# Reshaping a nanobody's interface with Trichoderma hydrophobin

Target, hydrophobin from Trichoderma: MKMNMKVLILTGILTARAVAYDPCPTENQGVALCCRLVSGEVGVDCGFVVGEIANITLFEEACQEDNAVPRCCQDLVLGFGINCTDPVGLDN

Starting nanobody, numbered sequentially along the chain: EVQLVESGGGLVQAGGSLRLSCAASGSISSGDIMGWYRQAPGKQRVVVASIKSPSNTFYSNSVKGRFTISRDNAKNTVYLQMNSLKPEDTAVYYCWLISSRGTLYWGQGTQVTVSS

Computed backbone of the complex, before any changes:
């Protein structure tokens, strides 16, 4: 991954990946959603996140306004989140 | 594979009640989420209510407090009790089920018409 070298060392930290918070780094699960019900790999009554999600706390707070939980999904189809996983930093 | 059959729709006066049922056949698990969408003429399907378990439900703001979703896993059936019906509740109501792995099933819909 030669492309990411300049981004990774912008602050002079070669081994640190602490640039911006990336809630959904997993390939093919890059869509950040708020889902009101969840089960396994799916979310129900999902919507795109409105507002800033600069960290996991802000992501959770943005979703909690709609009584929802943060998810990282492949796609959003008719309000359904498909192929979803937990965002980075979520306290389990 | 799952098939969904809705029933209980019809014509009702404003302020009245209806109870919709959706019987599911085939392989269903307790991890599946079921619910109802509705579609008014010329509009997209929109959420009405969803249920995973008695303590894990969702209602749109337009129906909250008037509609109640419930699920009977022994009968593989989801219900929508609709009280205090208004003309704006007129729509085709669609039952749906989504498996925990992302397979989405729809019923063919049942018409609800609320007259003033």
């Amino acid at each position: 991954m030669k492309m990411n070298m300049k981004v990774l060392i912008l602050t002079g930290i070669l081994t640190a990946r602490a640039v911006a918070y990336d809630p959904c780094p997993t390939e093919n699960q890059g869509v950040a959603l708020c889902c009101r019900l969840v089960s396994g790999e799916v979310g129900v009554d999902c919507g795109f996140v409105v507002g800033e999600i600069a960290n996991i706390t802000l992501f959770e707070e943005a979703c909690q306004e709609d009584n929802a939980v943060p998810r990282c999904c492949q796609d959003l189809v008719l309000g359904f989140g498909i192929n979803c996983t937990d965002p980075v930093g979520l306290d389990n | 594979e799952v098939q969904l059959v809705e029933s209980g729709g019809g014509l009702v006066q404003a302020g009245g009640s209806l109870r919709l049922s959706c019987a599911a056949s085939g392989s269903i698990s307790s991890g599946d989420i079921m619910g109802w969408y509705r579609q008014a003429p010329g509009k997209q399907r929109v959420v009405v209510a969803s249920i995973k378990s008695p303590s894990n439900t969702f209602y749109s703001n337009s129906v909250k407090g008037r509609f109640t979703i419930s699920r009977d896993n022994a009968k593989n059936t989801v219900y929508l009790q609709m009280n205090s019906l208004k003309p704006e509740d007129t729509a085709v109501y669609y039952c749906w089920l989504i498996s925990s792995r992302g397979t989405l099933y729809w019923g063919q819909g049942t018409q609800v018409t609320v007259s003033s």

Every structure and binding outcome described here was computed, not measured in an experiment.

## CDR2 and its neighbors along the target's R36–S39 strand

The first candidate, I51L/N56W, was predicted to bind far more weakly than the starting nanobody, which remained the parent sequence. Both original CDR2 residues had only grazed target L37, and after the substitutions the model could not place the nanobody reliably. A bulky tryptophan may have been hard to accommodate, but its effect could not be separated from that of I51L.

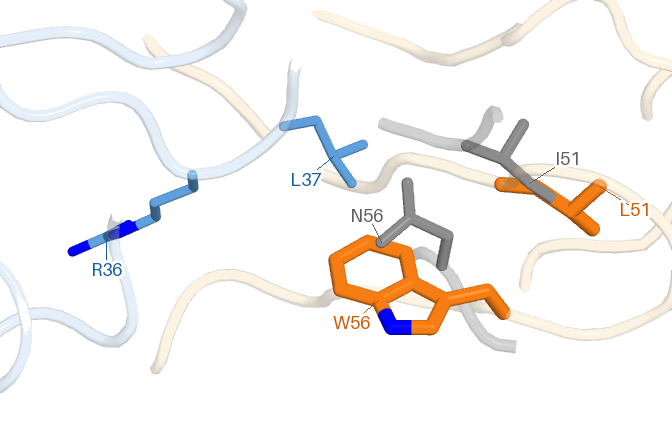
I51L/N56W near target R36 and L37, with old side chains in gray, new ones in orange and target residues in blue. In every panel, a dashed line is a polar contact in that particular model; a bond that most other predictions lack is treated as absent in the text.

With I33M/F58K, predicted affinity decreased sharply. I33 in CDR1 had rested against target L37, V38, S39 and V44, and F58 in CDR2 against target R36 and D45. The candidate had no dependable binding mode. Plausibly, the longer methionine fitted the largely nonpolar patch poorly, or lysine brought a positive charge too near R36.

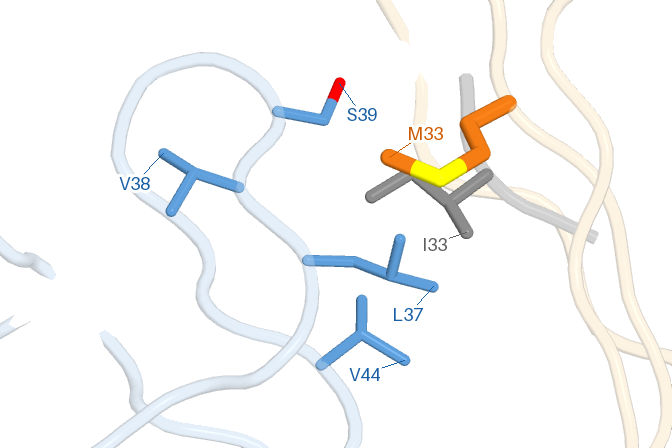
I33M beside target L37, V38, S39 and V44.

T57R, in CDR2, was predicted to be neutral and was not kept. Threonine had made only glancing contact with target L37, and arginine found no consistent partner. A position so little involved in the interface can probably absorb a change in both size and charge.

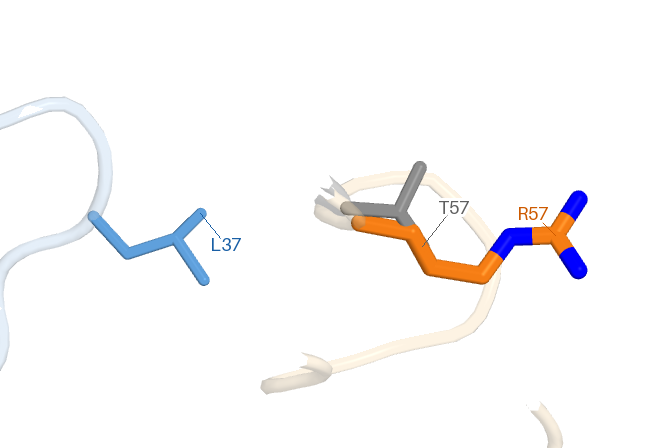
T57R near target L37.

F58L/S99T was predicted to bind far more tightly and became the parent sequence. Where F58 had lain against target R36 and D45, leucine contacted R36 and L37. Position 99 in CDR3 only brushed target V42 before and after. Elsewhere, nanobody N56 settled against target L37, nanobody I33 lost target V38, and framework K64 came near the similarly charged target R36. The contacts suggest that a smaller aliphatic residue at 58 seated CDR2 better on the strand, although neither substitution was tested alone.

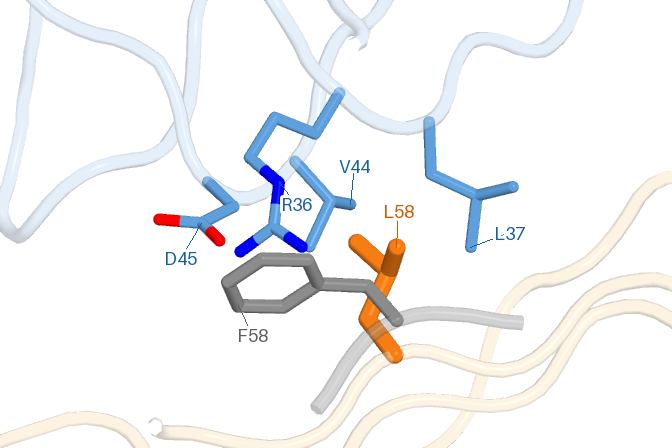
F58L among target R36, L37, V44 and D45.

The G31H/S50Y candidate was much less likely to bind, by the model, and was discarded. The backbone of G31 in CDR1 had hydrogen-bonded to target S39, while S50 in CDR2 lay just within reach of target L37 and V44. No convincing complex emerged. Tyrosine may have needed more room than serine left, though a contribution from histidine could not be excluded.

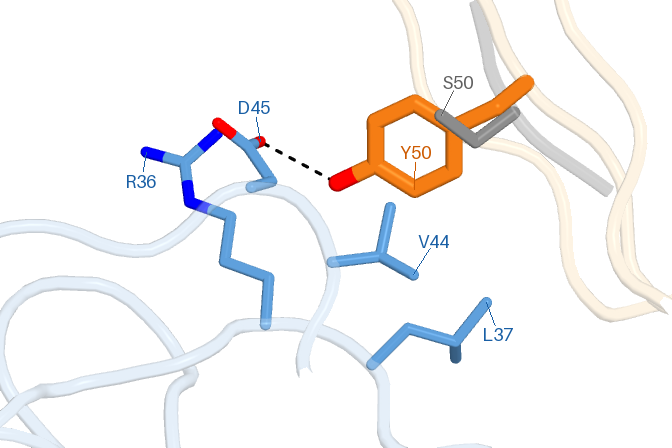
S50Y with target R36, L37, V44 and D45.

Predicted binding was much weaker for S50T/N56G, so the parent sequence stood. N56 had leaned on target L37, with S50 at the fringe of L37 and V44, but the candidate's placement was uncertain. Glycine removes a side chain and loosens a loop, whereas threonine adds a branch beside the backbone. Either could have disturbed CDR2.

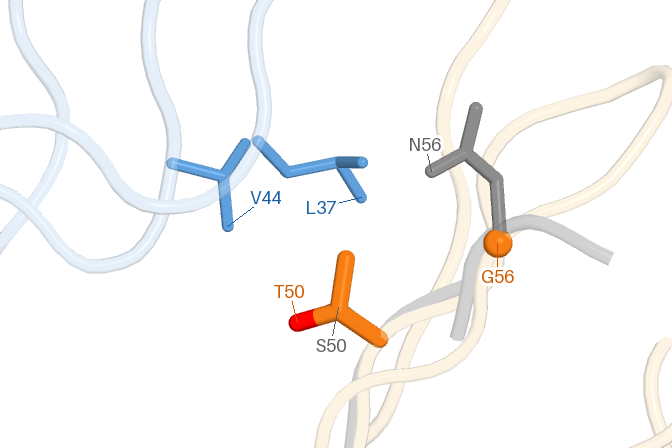
S50T/N56G laid onto the parent sequence's pose, near target L37 and V44.

L58Y decreased predicted affinity, and leucine was retained. Tyrosine kept the contact with target R36 but exchanged L37 for D45, to which it also formed a hydrogen bond. Nanobody I33 regained target V38, and framework K64 no longer sat near R36. These apparent gains did not compensate, suggesting that a compact nonpolar fit against L37 mattered more here than an added hydrogen bond.

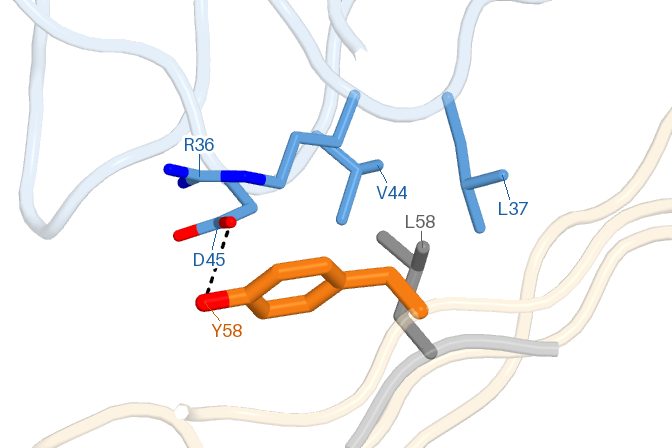
L58Y among target R36, L37, V44 and D45.

G31L/K52H was predicted to be strongly deleterious and was dropped. K52 in CDR2 had lain across target L37 and S39 and hydrogen-bonded to the backbone of V38, while nanobody G31 bonded to S39. The model found no reliable arrangement for the candidate. Histidine's ring may have followed the strand less well than lysine's flexible chain, but leucine at 31 could also have been responsible.

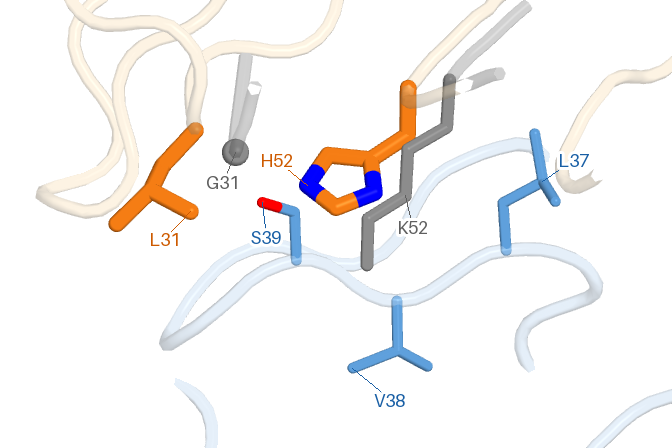
G31L/K52H beside target L37, V38 and S39.

K52L increased predicted affinity and was carried forward. Leucine preserved the contacts with target L37 and S39 but gave up the hydrogen bond to V38, and nanobody S100 stopped resting against S39. The useful part of lysine was probably its hydrocarbon stem. Leucine offers a similar surface without the cost of partly burying a charge.

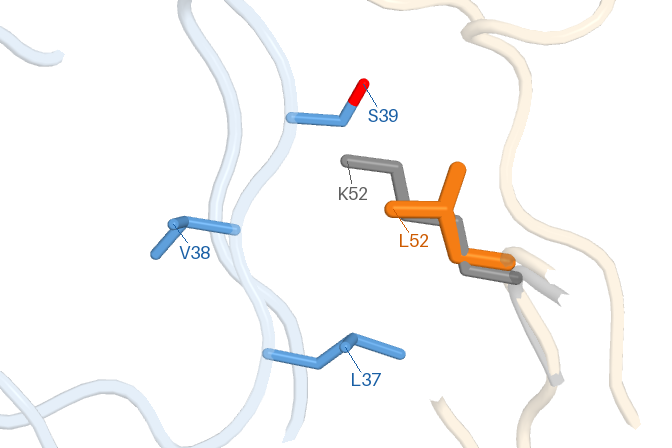
K52L against target L37, V38 and S39.

## The nonpolar surface from target F80 to L37

The L104V candidate was predicted to bind more weakly and was set aside. L104 in CDR3 had touched target F80, whereas the shorter valine made no lasting contact. Framework Y37 also lost both its contact with F80 and its hydrogen bond to the backbone of target L78. Leucine's reach therefore seemed to help hold this part of the target against the framework.

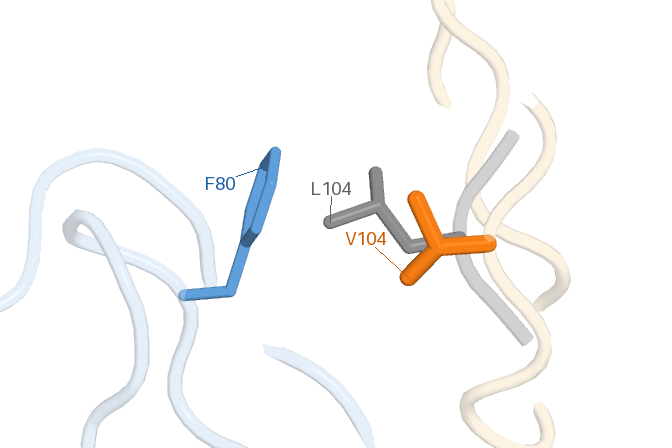
L104V near target F80.

Predicted binding was stronger with I33V/L58V, which became the parent sequence. V33 kept target L37 and V44 but let go of S39, and V58 contacted target R36 and L37 as leucine had. In addition, framework V47 met target D45, and the backbone of nanobody Y59 hydrogen-bonded to R36. Trimming the side chains may have let the surfaces approach more closely, though each substitution's share was unknown.

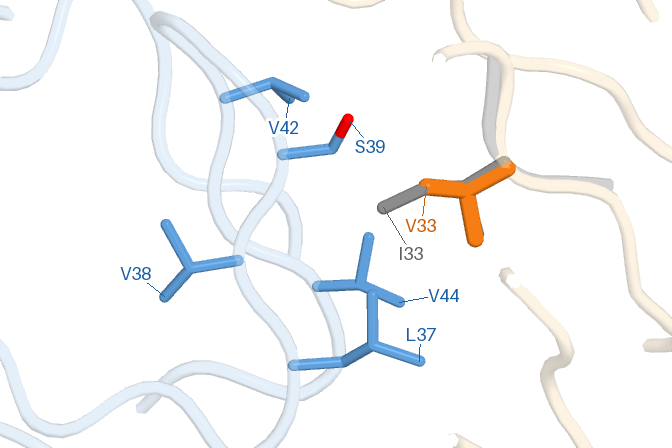
I33V with target L37, V38, S39, V42 and V44.

I98R caused a large decrease in predicted affinity and was not adopted. The CDR3 isoleucine had nestled against target V42 and F80, and with arginine no well-defined complex was obtained. A long, charged side chain was probably a poor match for two nonpolar neighbors, which could not replace its interactions with water.

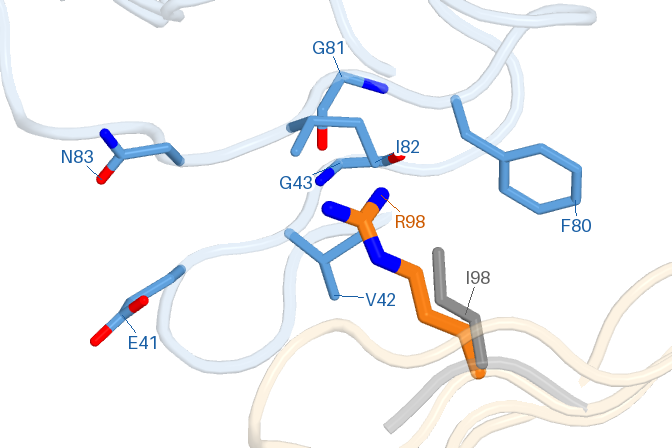
I98R laid onto the parent sequence's pose, near target E41, V42, F80 and I82.

## Backbone bonds and side-chain packing around target R36, S39 and V42

By the model, Y59S/L104P was far less likely to bind, leaving the parent sequence unchanged. Y59 had bonded to target R36 through its backbone, and L104 had contacted target F80. The candidate could not be positioned with confidence. Serine could in principle keep a backbone bond, while proline restricts the backbone and lacks leucine's reach. Together with L104V, that cast suspicion on position 104 without clearing Y59S.

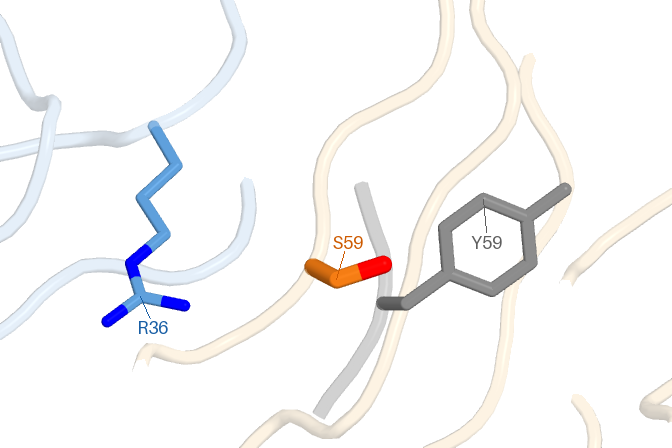
Y59S near target R36.

L52K/V58F, which restored two starting residues, was predicted to bind much more weakly and was rejected. L52 had covered target L37 and S39, and V58 had met R36 and L37, but no trustworthy pose remained. The direction agreed with earlier results at both positions. Since the starting nanobody had accommodated K52 and F58, their fit may also have depended on other residues, such as the one at 33.

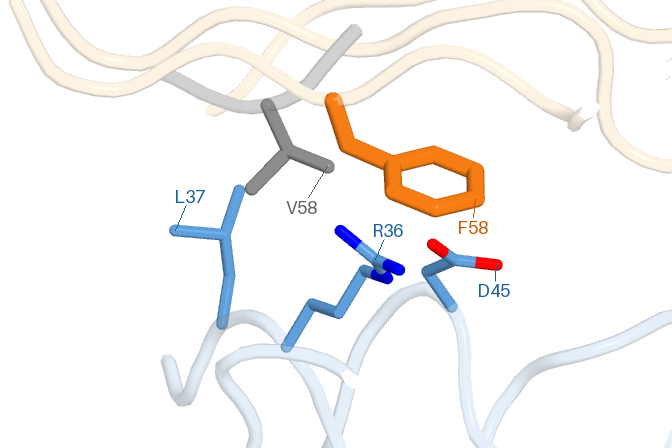
V58F beside target R36, L37 and D45.

G31Q left predicted affinity essentially unchanged, and glycine stayed. Glutamine made the same backbone hydrogen bond to target S39. Because that bond needed no side chain, the position probably had some freedom to vary.

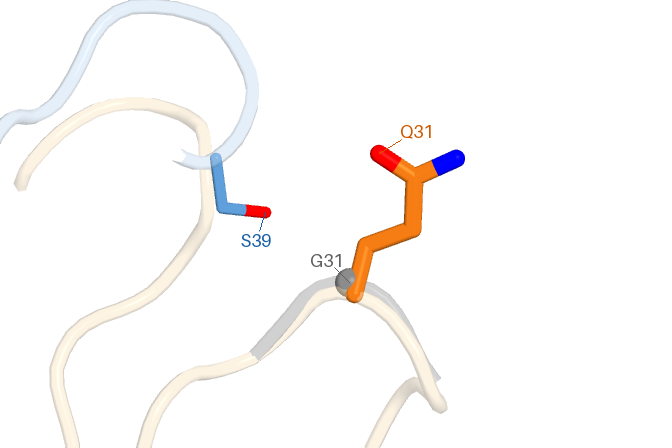
G31Q beside target S39.

The pair I51L/I98L was predicted to be highly deleterious and went no further. I51 had scarcely reached target L37, whereas I98 had sat against target V42 and F80. The model gave the candidate no settled orientation. Leucine matches isoleucine in size but branches farther from the backbone, so shape may have mattered at either site. I51L had also appeared in the first candidate, but was never tested alone.

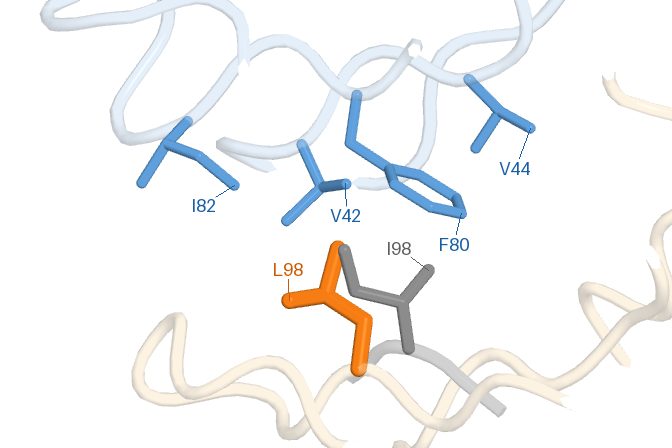
I98L among target V42, V44, F80 and I82.

For L52M/N56L, predicted binding was far weaker, and the parent sequence was kept. M52 held target S39 but lost L37, and L56 only skimmed L37, against which asparagine had rested. Nanobody V33, V47 and W106 also lost their contacts with target L37, D45 and F80, respectively. A poorer fit in CDR2 apparently spread across the interface, even though both new residues were hydrophobic.

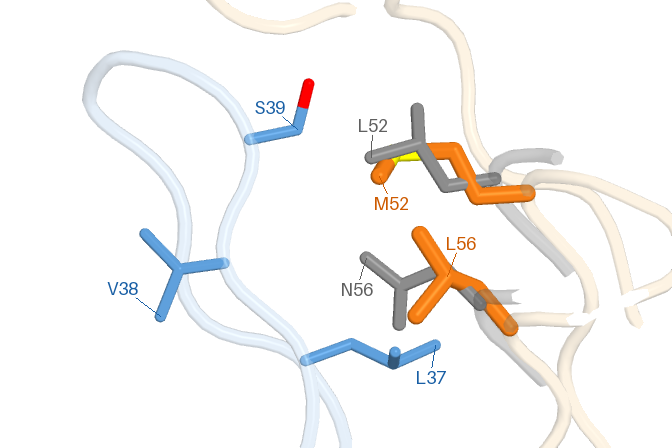
L52M/N56L along target L37, V38 and S39.

## The whole interface

The best design overall carried I33V/K52L/F58V/S99T. It was predicted to bind far more tightly than the starting nanobody, and its interface was modelled with confidence.

Final sequence: EVQLVESGGGLVQAGGSLRLSCAASGSISSGDVMGWYRQAPGKQRVVVASILSPSNTVYSNSVKGRFTISRDNAKNTVYLQMNSLKPEDTAVYYCWLITSRGTLYWGQGTQVTVSS

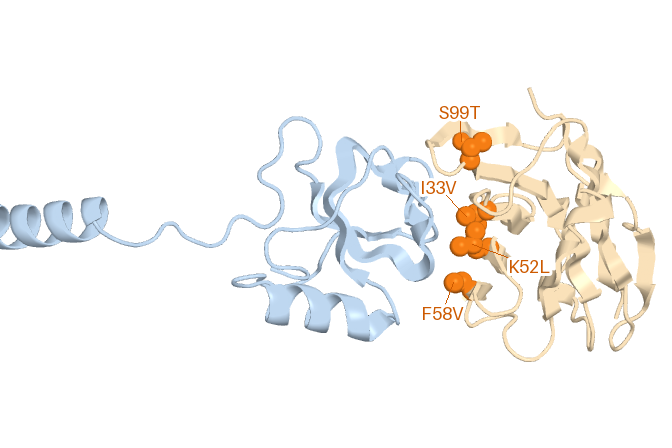
The final complex, with the target in pale blue, the nanobody in pale orange and side chains that differ from the start as orange spheres.

Around target L37, the predictions favored compact aliphatic side chains: valine at nanobody positions 33 and 58 and leucine at 52, with N56 retained beside them. Around target F80, they favored keeping the nanobody's aromatic Y37, W96 and W106 together with I98 and a full-length leucine at 104, although those aromatics were never varied. Hydrogen bonds completed the modelled interface, running from the backbones of nanobody G31, Y59 and S100 to target S39, R36 and E41, respectively, and from nanobody Y37 to the backbone of target L78.

The predictions disfavored a positive charge at 52 or 98, an aromatic ring at 58 and a shorter side chain at 104. Substitutions at 50, 51 and 56 also warranted caution, though they were only tried in pairs. Overall, the model preferred closely fitting nonpolar side chains to extra bulk or extra side-chain hydrogen bonds.